The target was a GCN5-related N-acetyltransferase from Burkholderiales.

Target sequence: MIPVMLSLAPVAACDFEEMLAIRMETLRESLERLGRFDPARARERLEAGFAPEYMRHIVQDDQRVGYITLRPASGQVPRTLQLDHLYIRPIFQSGGIGAWALDWAKAQALLQDCDITLSALKQSAANRFYLRHGFIQVGESEFDLDYRWSQSRGVPA

Starting nanobody, numbered sequentially along the chain: EVQLVESGGGQVETGGSLRLSCQASGSTSLINFLAWFRQRPGKEREFVATIFVIGGLKTYGSSVKGRFTISRDNAKSTVYLQMNSLKPEDTAVYYCYALLRASGSWGQGTQVTVSS

Predicted complex (target, then binder):
């Protein structure tokens, strides 16, 4: 059996439309349930946050199946990385790709001596995913729950 | 639960080499990546290297890149750290770390001493 090959690839400016399509595909159901799905707004949100130096394509067997965005969160104590996006195309979900990419984010946090923070839409499946992977809820807003993963958890005394 | 046991530490002269091993046991199928950390005298524990179970992605701390190599033997549930061109500042207790889904596990450490 040939092992599944997972990797990360650099993002270029010309990848914007592909990434927008992935964002919309991934969030459509959750946002429609909230009455908030809007392609123009989705484009505006991605434009505002588009920062290739912090973005990576998630690649399985030479196919782009999603992307991840992990950037420094200024002014945070302890030092923190913000996980802005972790999107896997629906057809590729439930195969462990999201968990693999999240572990890459944790490895980056360990390398940089940082925690990780993120927000997830209320009522989305993402909430159970992050709880299962060691994040704890640290806040709440109108539409989101806020989570943190502490890199110091489990450190020997 | 996963248990990690490091071995291969010892004393070596500057410019020498050592190979550290970390044997994992227990629920090893739950391990997502393995890493080496070290704690130099009077310093906080610092990242050295990682290797992912799926895909084999490797990452190194800047102070060891080019000199240290992390590798893995899937059949033996063992991760290795090949340390070449050792310097006195590499003297530290080296710890193995395994990340599972919710939390990580640490080994007890192995001492590496690099003499002039």
């Amino acid at each position: 059996m040939i092992p599944v090959m997972l990797s990360l690839a650099p993002v270029a400016a010309c990848d914007f439309e592909e990434m927008l399509a992935i964002r919309m595909e991934t969030l459509r159901e959750s946002l429609e349930r909230l009455g908030r799905f809007d392609p123009a707004r989705a484009r505006e949100r991605l434009e505002a946050g588009f920062a290739p130096e912090y973005m990576r394509h998630i690649v399985q067997d030479d196919q782009r199946v999603g992307y991840i965005t992990l950037r420094p969160a200024s002014g945070q104590v302890p030092r923190t990385l913000q996980l802005d996006h972790l999107y896997i195309r629906p057809i590729f979900q439930s195969g462990g790709i999201g968990a693999w990419a999240l572990d890459w984010a944790k490895a980056q946090a360990l390398l940089q001596d940082c925690d990780i923070t993120l927000s997830a839409l209320k009522q989305s499946a993402a909430n159970r995913f992050y709880l299962r992977h060691g994040f704890i809820q640290v806040g709440e807003s109108e539409f989101d729950l806020d989570y943190r993963w502490s890199q110091s958890r489990g450190v020997p005394a | 639960e996963v248990q990690l046991v490091e071995s291969g530490g010892g004393q070596v002269e500057t410019g020498g080499s050592l190979r550290l091993s970390c044997q994992a046991s227990g629920s090893t199928s739950l391990i997502n990546f393995l890493a080496w950390f070290r704690q130099r005298p009077g310093k906080e524990r610092e990242f050295v290297a990682t290797i992912f179970v799926i895909g084999g992605l490797k990452t190194y701390g800047s102070s060891v890149k080019g000199r240290f190599t992390i590798s893995r033997d899937n059949a033996k549930s063992t991760v290795y750290l090949q340390m070449n061109s050792l310097k006195p500042e590499d003297t530290a207790v080296y710890y193995c770390y395994a990340l599972l889904r919710a939390s990580g596990s640490w080994g007890q450490g192995t001492q590496v001493t690099v003499s002039s």

Every structure and every effect on binding described here came from computation, not experiment.

## Design 1: I54→L/G55→T/L99→F

We began with three substitutions. In the binder's CDR2 loop, I54 lay against target L6 and W100 and made a backbone hydrogen bond to W100, while G55 grazed target V4 and L6. In CDR3, L99 rested on target D103 and K106.

I54→L/G55→T/L99→F likely disfavored complex formation, and strongly so. No reliable binding arrangement emerged. Added bulk or altered branching may have spoiled the fit, but we could not single out one substitution.

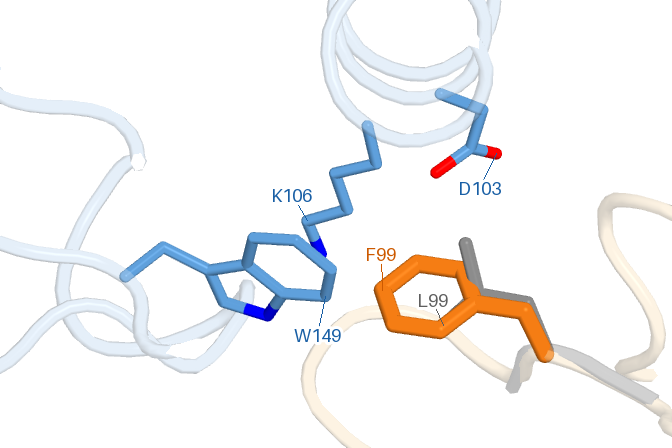
L99→F is overlaid on the earlier pose, with the old side chain gray, the new one orange, and target D103, K106 and W149 blue. In every panel, a dashed line is a polar contact in that particular model; the discussion ignores those that don't recur across predictions.

## Design 2: F33→G

Next came CDR1, where F33 pressed against D103, A107 and L110, along one face of a target helix.

The prediction placed F33→G far below the incumbent, our best design so far and still the starting sequence. The binder's position became uncertain. Glycine has no side chain, so it probably left that helical surface uncovered and may also have loosened the loop.

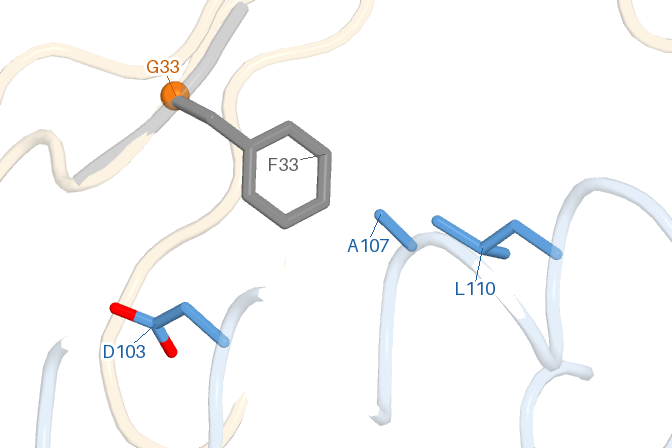
F33→G is overlaid on the earlier pose beside target D103, A107 and L110.

## Design 3: I54→W/L99→T

Here the isoleucine on target L6 and W100 became a large aromatic, and the leucine on target D103 and K106 became small and polar.

When I54→W/L99→T was introduced, predicted binding declined sharply. There was no dependable complex to inspect. Tryptophan may have been too large for the site, although threonine could also have contributed.

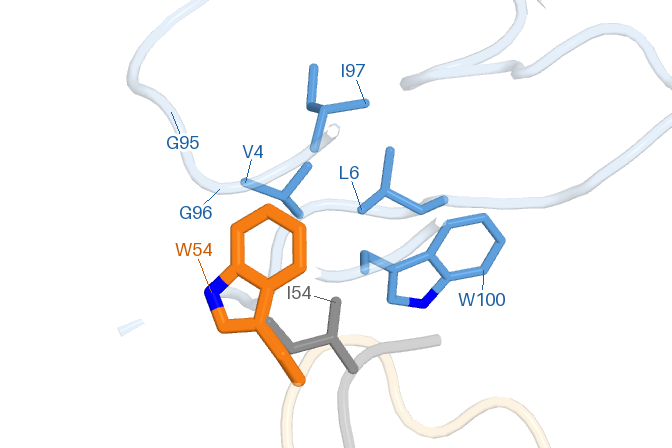
I54→W is shown with target residues including V4, L6 and W100.

## Design 4: F52→Y

This substitution added just a hydroxyl group to F52, a CDR2 residue nestled among target W100, D103, W104 and A107.

The computed effect of F52→Y on binding was strongly negative, and the binder no longer had a well-defined placement. Two tryptophans and an alanine make a largely nonpolar site. The hydroxyl plausibly lacked room there, or gave up water without finding a hydrogen-bond partner.

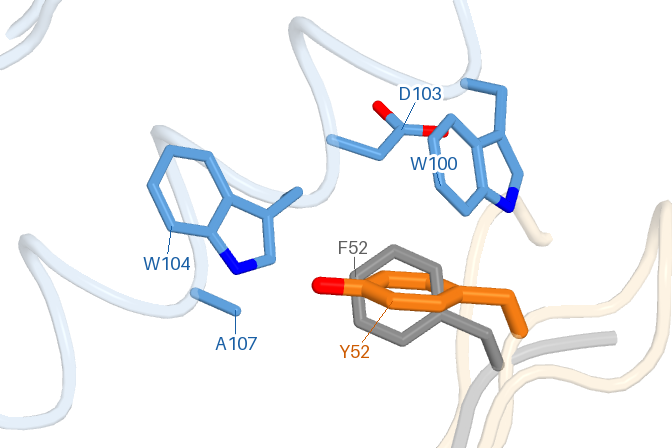
F52→Y is shown among target W100, D103, W104 and A107.

## Design 5: F52→S/Y97→F/L99→V

Now the same ring, beside target W100 and W104, gave way to serine. In CDR3, Y97, which brushed target L110, lost its hydroxyl, and L99, on target D103 and K106, was shortened.

Together these likely disfavored complex formation by a wide margin. No trustworthy contacts could be read. Losing the ring at binder position 52 was a reasonable suspect, though this design did not isolate it.

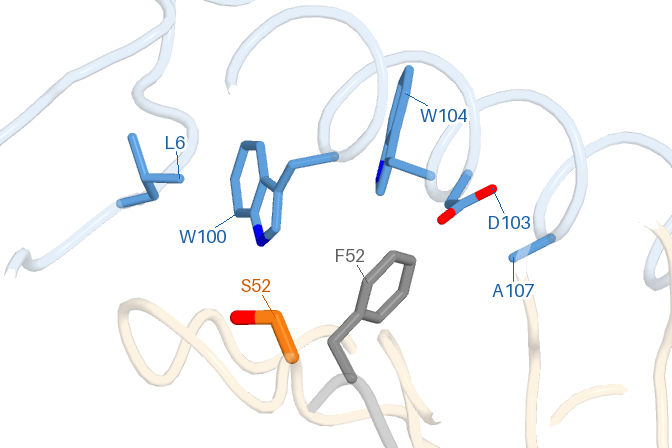
F52→S is shown with target L6, W100, D103, W104 and A107.

## Design 6: G55→M

Binder G55, in only glancing contact with target V4 and L6, received a long hydrophobic side chain.

The calculation put G55→M far below the incumbent, with no convincing bound arrangement. A light contact need not mean spare room. Glycine may have suited a tight space, or allowed a backbone turn that other residues adopt poorly.

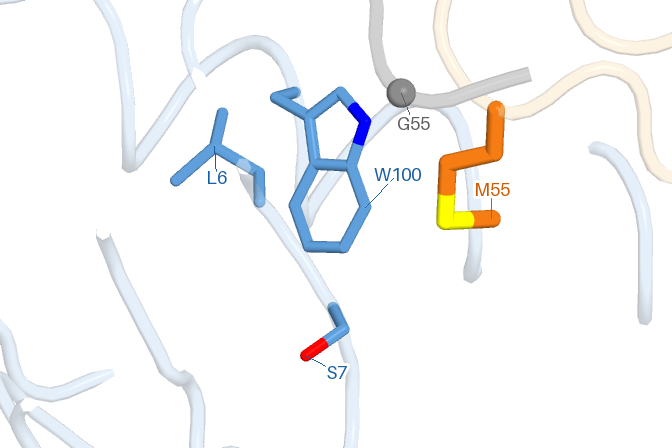
G55→M is shown near target L6, S7 and W100.

## Design 7: L30→A/G104→V

These substitutions involved L30 in CDR1 and G104 in CDR3, neither of which consistently touched the target.

When L30→A/G104→V was introduced, predicted binding improved, and this became the incumbent. Binder A30 stayed out of steady contact, and V104 only skimmed target S152. So little contact hardly explained the gain. An effect on loop shape was possible, from either substitution or both.

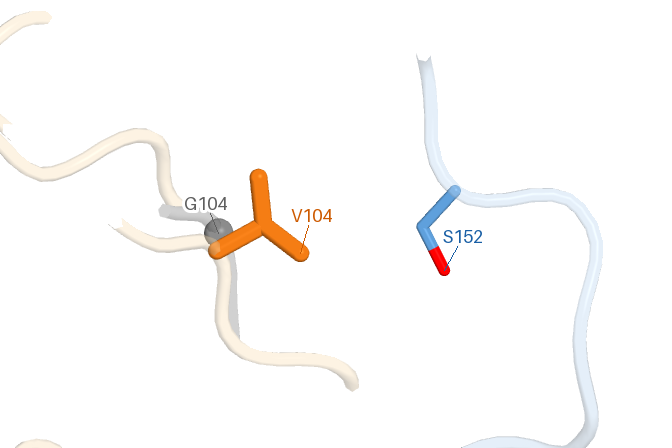
G104→V is shown beside target S152.

## Design 8: F33→P/I54→V/Y97→T

In the new incumbent, F33 covered target D103, A107 and L110, I54 met target L6 and W100, and Y97 now leaned on target L110.

The expected effect of F33→P/I54→V/Y97→T on binding was heavily negative. The complex could not be modelled with confidence. All three side chains shrank, which suggested lost packing, and proline may also have distorted CDR1.

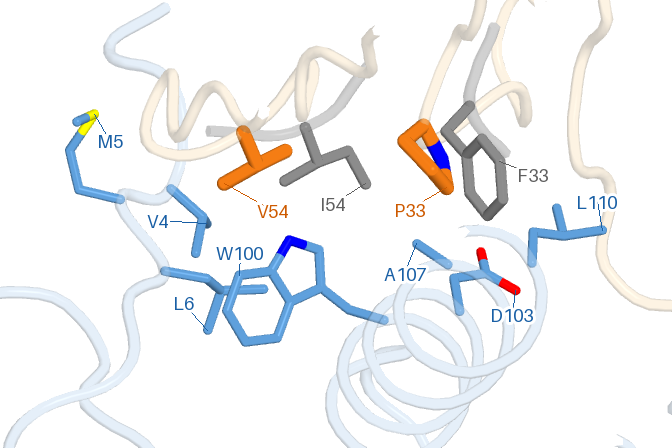
I54→V and F33→P are shown with target residues including L6, W100, D103, A107 and L110.

## Design 9: L99→P

This time binder L99, which lay on target D103 and K106, changed alone.

L99→P likely favored complex formation, and it was carried forward. Proline itself made no lasting target contact. Elsewhere, binder F33 reached target K106 and binder T59 met target L111, while binder R101 lost its backbone hydrogen bond to target K106 and its packing on target R132. Proline restricts the backbone, so it may have reshaped CDR3 and let the binder settle differently.

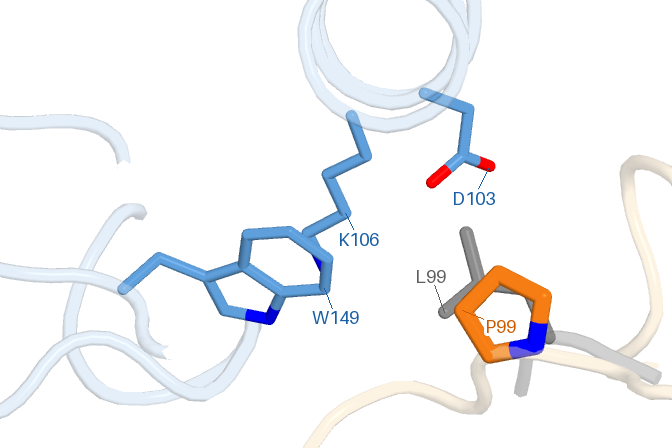
L99→P is shown with target D103, K106 and W149.

## Design 10: N32→G

In CDR1, N32 both touched target D103 and formed a hydrogen bond with it.

The prediction placed N32→G about level with the incumbent, so it was not kept. Glycine retained only a faint contact with D103. The hydrogen bond was apparently worth little overall, perhaps because water could satisfy the aspartate equally well.

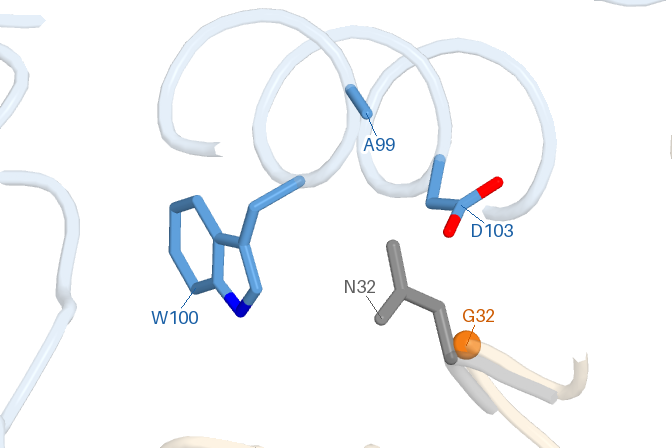
N32→G is shown near target A99, W100 and D103.

## Design 11: N32→G/P99→L/S103→G

The asparagine bonded to target D103 was removed again, now alongside substitutions at binder P99 and S103, both without steady target contacts.

When all three were introduced, modelled binding improved, giving a new incumbent. Binder L99 again rested on target D103 and K106, and binder R101 regained its packing on target R132. Binder G32 grazed target D103, while binder G103 made no steady contact.

With leucine restored, this differed from Design 7 only by the two glycines. Their flexibility may have helped the loops accommodate leucine, but their separate contributions remained unresolved.

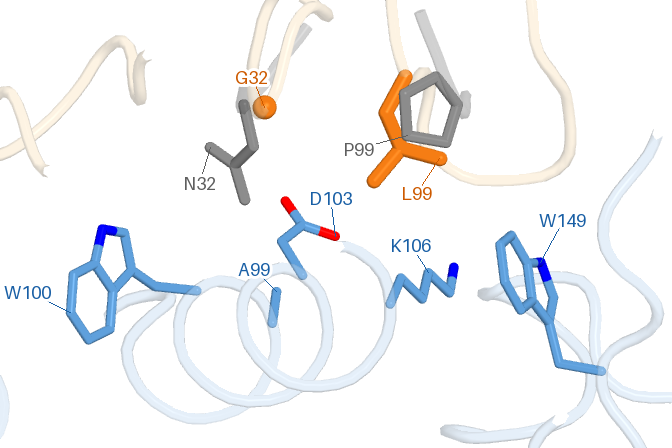
N32→G and P99→L are shown with target A99, W100, D103, K106 and W149.

## Design 12: F52→G

We returned to binder F52, seated among target W100, D103, W104 and A107, and this time its whole side chain was removed.

The predicted effect of F52→G on binding was severely negative, leaving no credible placement. Read alongside tyrosine and the serine-containing design, this suggested a site that needed filling with a nonpolar group of about phenylalanine's size.

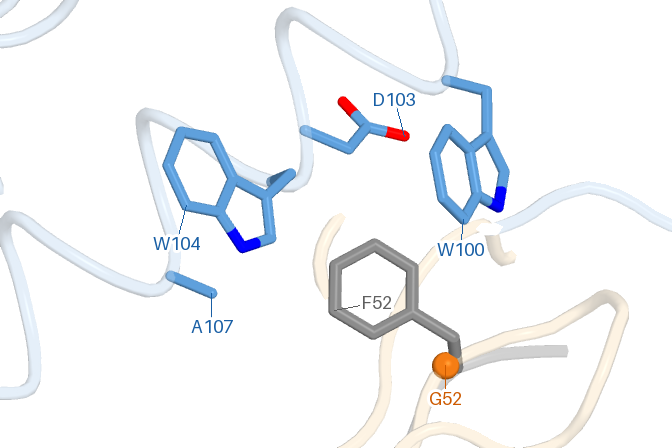
F52→G is overlaid on the earlier pose among target W100, D103, W104 and A107.

## Design 13: G32→K

Binder G32, scarcely in contact with target D103, became a positively charged lysine.

G32→K likely left complex formation about unchanged, and the incumbent kept glycine. Lysine lay against D103, but no salt bridge appeared. The cost of ordering a long, flexible side chain may have offset the added contact.

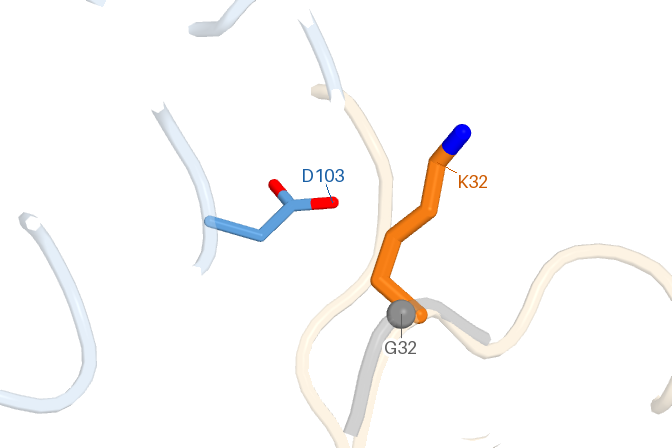
G32→K is shown beside target D103.

## Design 14: F33→K/I54→F/Y97→S

Binder F33 by now spanned target D103, K106, A107 and L110. Binder I54 still met target L6 and W100, and Y97 sat on target L110.

The calculation ranked F33→K/I54→F/Y97→S far below the incumbent, and the bound geometry was unresolved. Two polar replacements probably stripped cover from L110. Lysine near target K106, or a larger side chain at binder position 54, could have added to the loss.

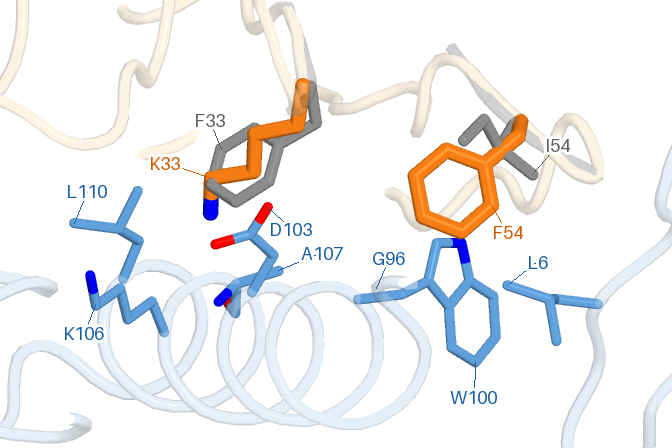
I54→F and F33→K are overlaid on the earlier pose, with target residues including L6, W100, D103, K106 and L110.

## Design 15: A30→R/G32→N/G103→S

Here two binder glycines reverted and A30 became arginine. Of the three old residues, G32 lightly touched target D103, and the others had no regular target contact.

When A30→R/G32→N/G103→S was introduced, predicted binding declined, and the incumbent stayed. Binder N32 recovered its hydrogen bond and packing with target D103, and binder R101 its backbone hydrogen bond to target K106. However, binder F33 lost contact with K106, and binder R45 lost a hydrogen bond to the backbone of target G154. Neither R30 nor S103 steadily engaged the target, so the cost may have come through a shift in how the binder sat.

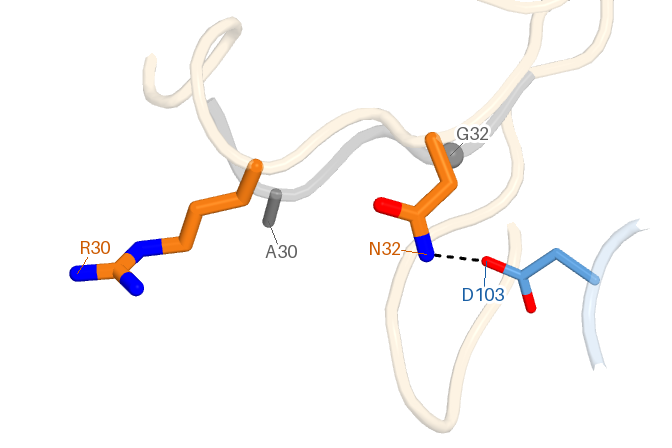
G32→N and A30→R are shown with target D103.

## What the predictions favored

The best design overall was Design 11, which carried L30→A/N32→G/S103→G/G104→V. It was predicted to bind far better than the start, with a confidently modelled interface.

Final sequence: EVQLVESGGGQVETGGSLRLSCQASGSTSAIGFLAWFRQRPGKEREFVATIFVIGGLKTYGSSVKGRFTISRDNAKSTVYLQMNSLKPEDTAVYYCYALLRAGVSWGQGTQVTVSS

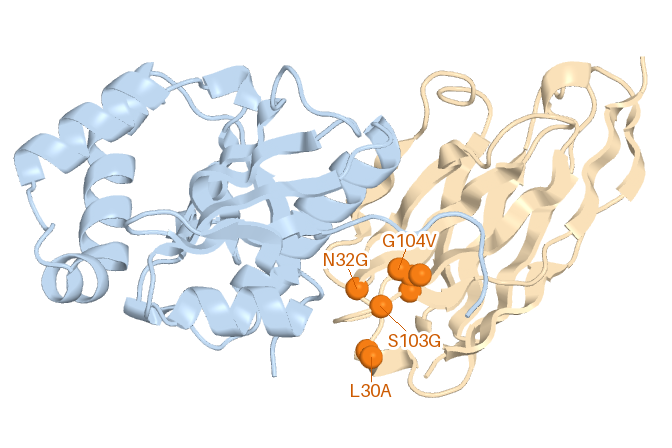
The final complex is shown with the target pale blue, the binder pale orange, and side chains that differ from the start as orange spheres.

The predictions favored a closely fitted hydrophobic surface against the target's helical stretch from W100 to L111. The clearest preferences were phenylalanine at binder position 52, beside target W100, W104 and A107, and phenylalanine at 33, across target D103 to L110. Glycine was preferred at binder position 55. Binder I54, on target L6 and W100, and Y97, on target L110, also looked worth keeping, although neither was changed alone.

Other contacts went untested. Binder F37, F47 and T59 covered target L110 and L111. Binder E44 formed a salt bridge with target R153, and binder R45 bonded to the backbone of target G154. Like charges remained close between binder E44 and target D113, and between binder R101 and target R132.

The gains came from CDR1 and CDR3 positions around this core, where combinations of mostly small residues did well. Binder position 32 tolerated asparagine, glycine or lysine, and position 99 took leucine or proline depending on context. The predictions argued against removing the central rings, adding even a hydroxyl to binder F52, enlarging binder G55, or assuming that an extra hydrogen bond would strengthen the complex.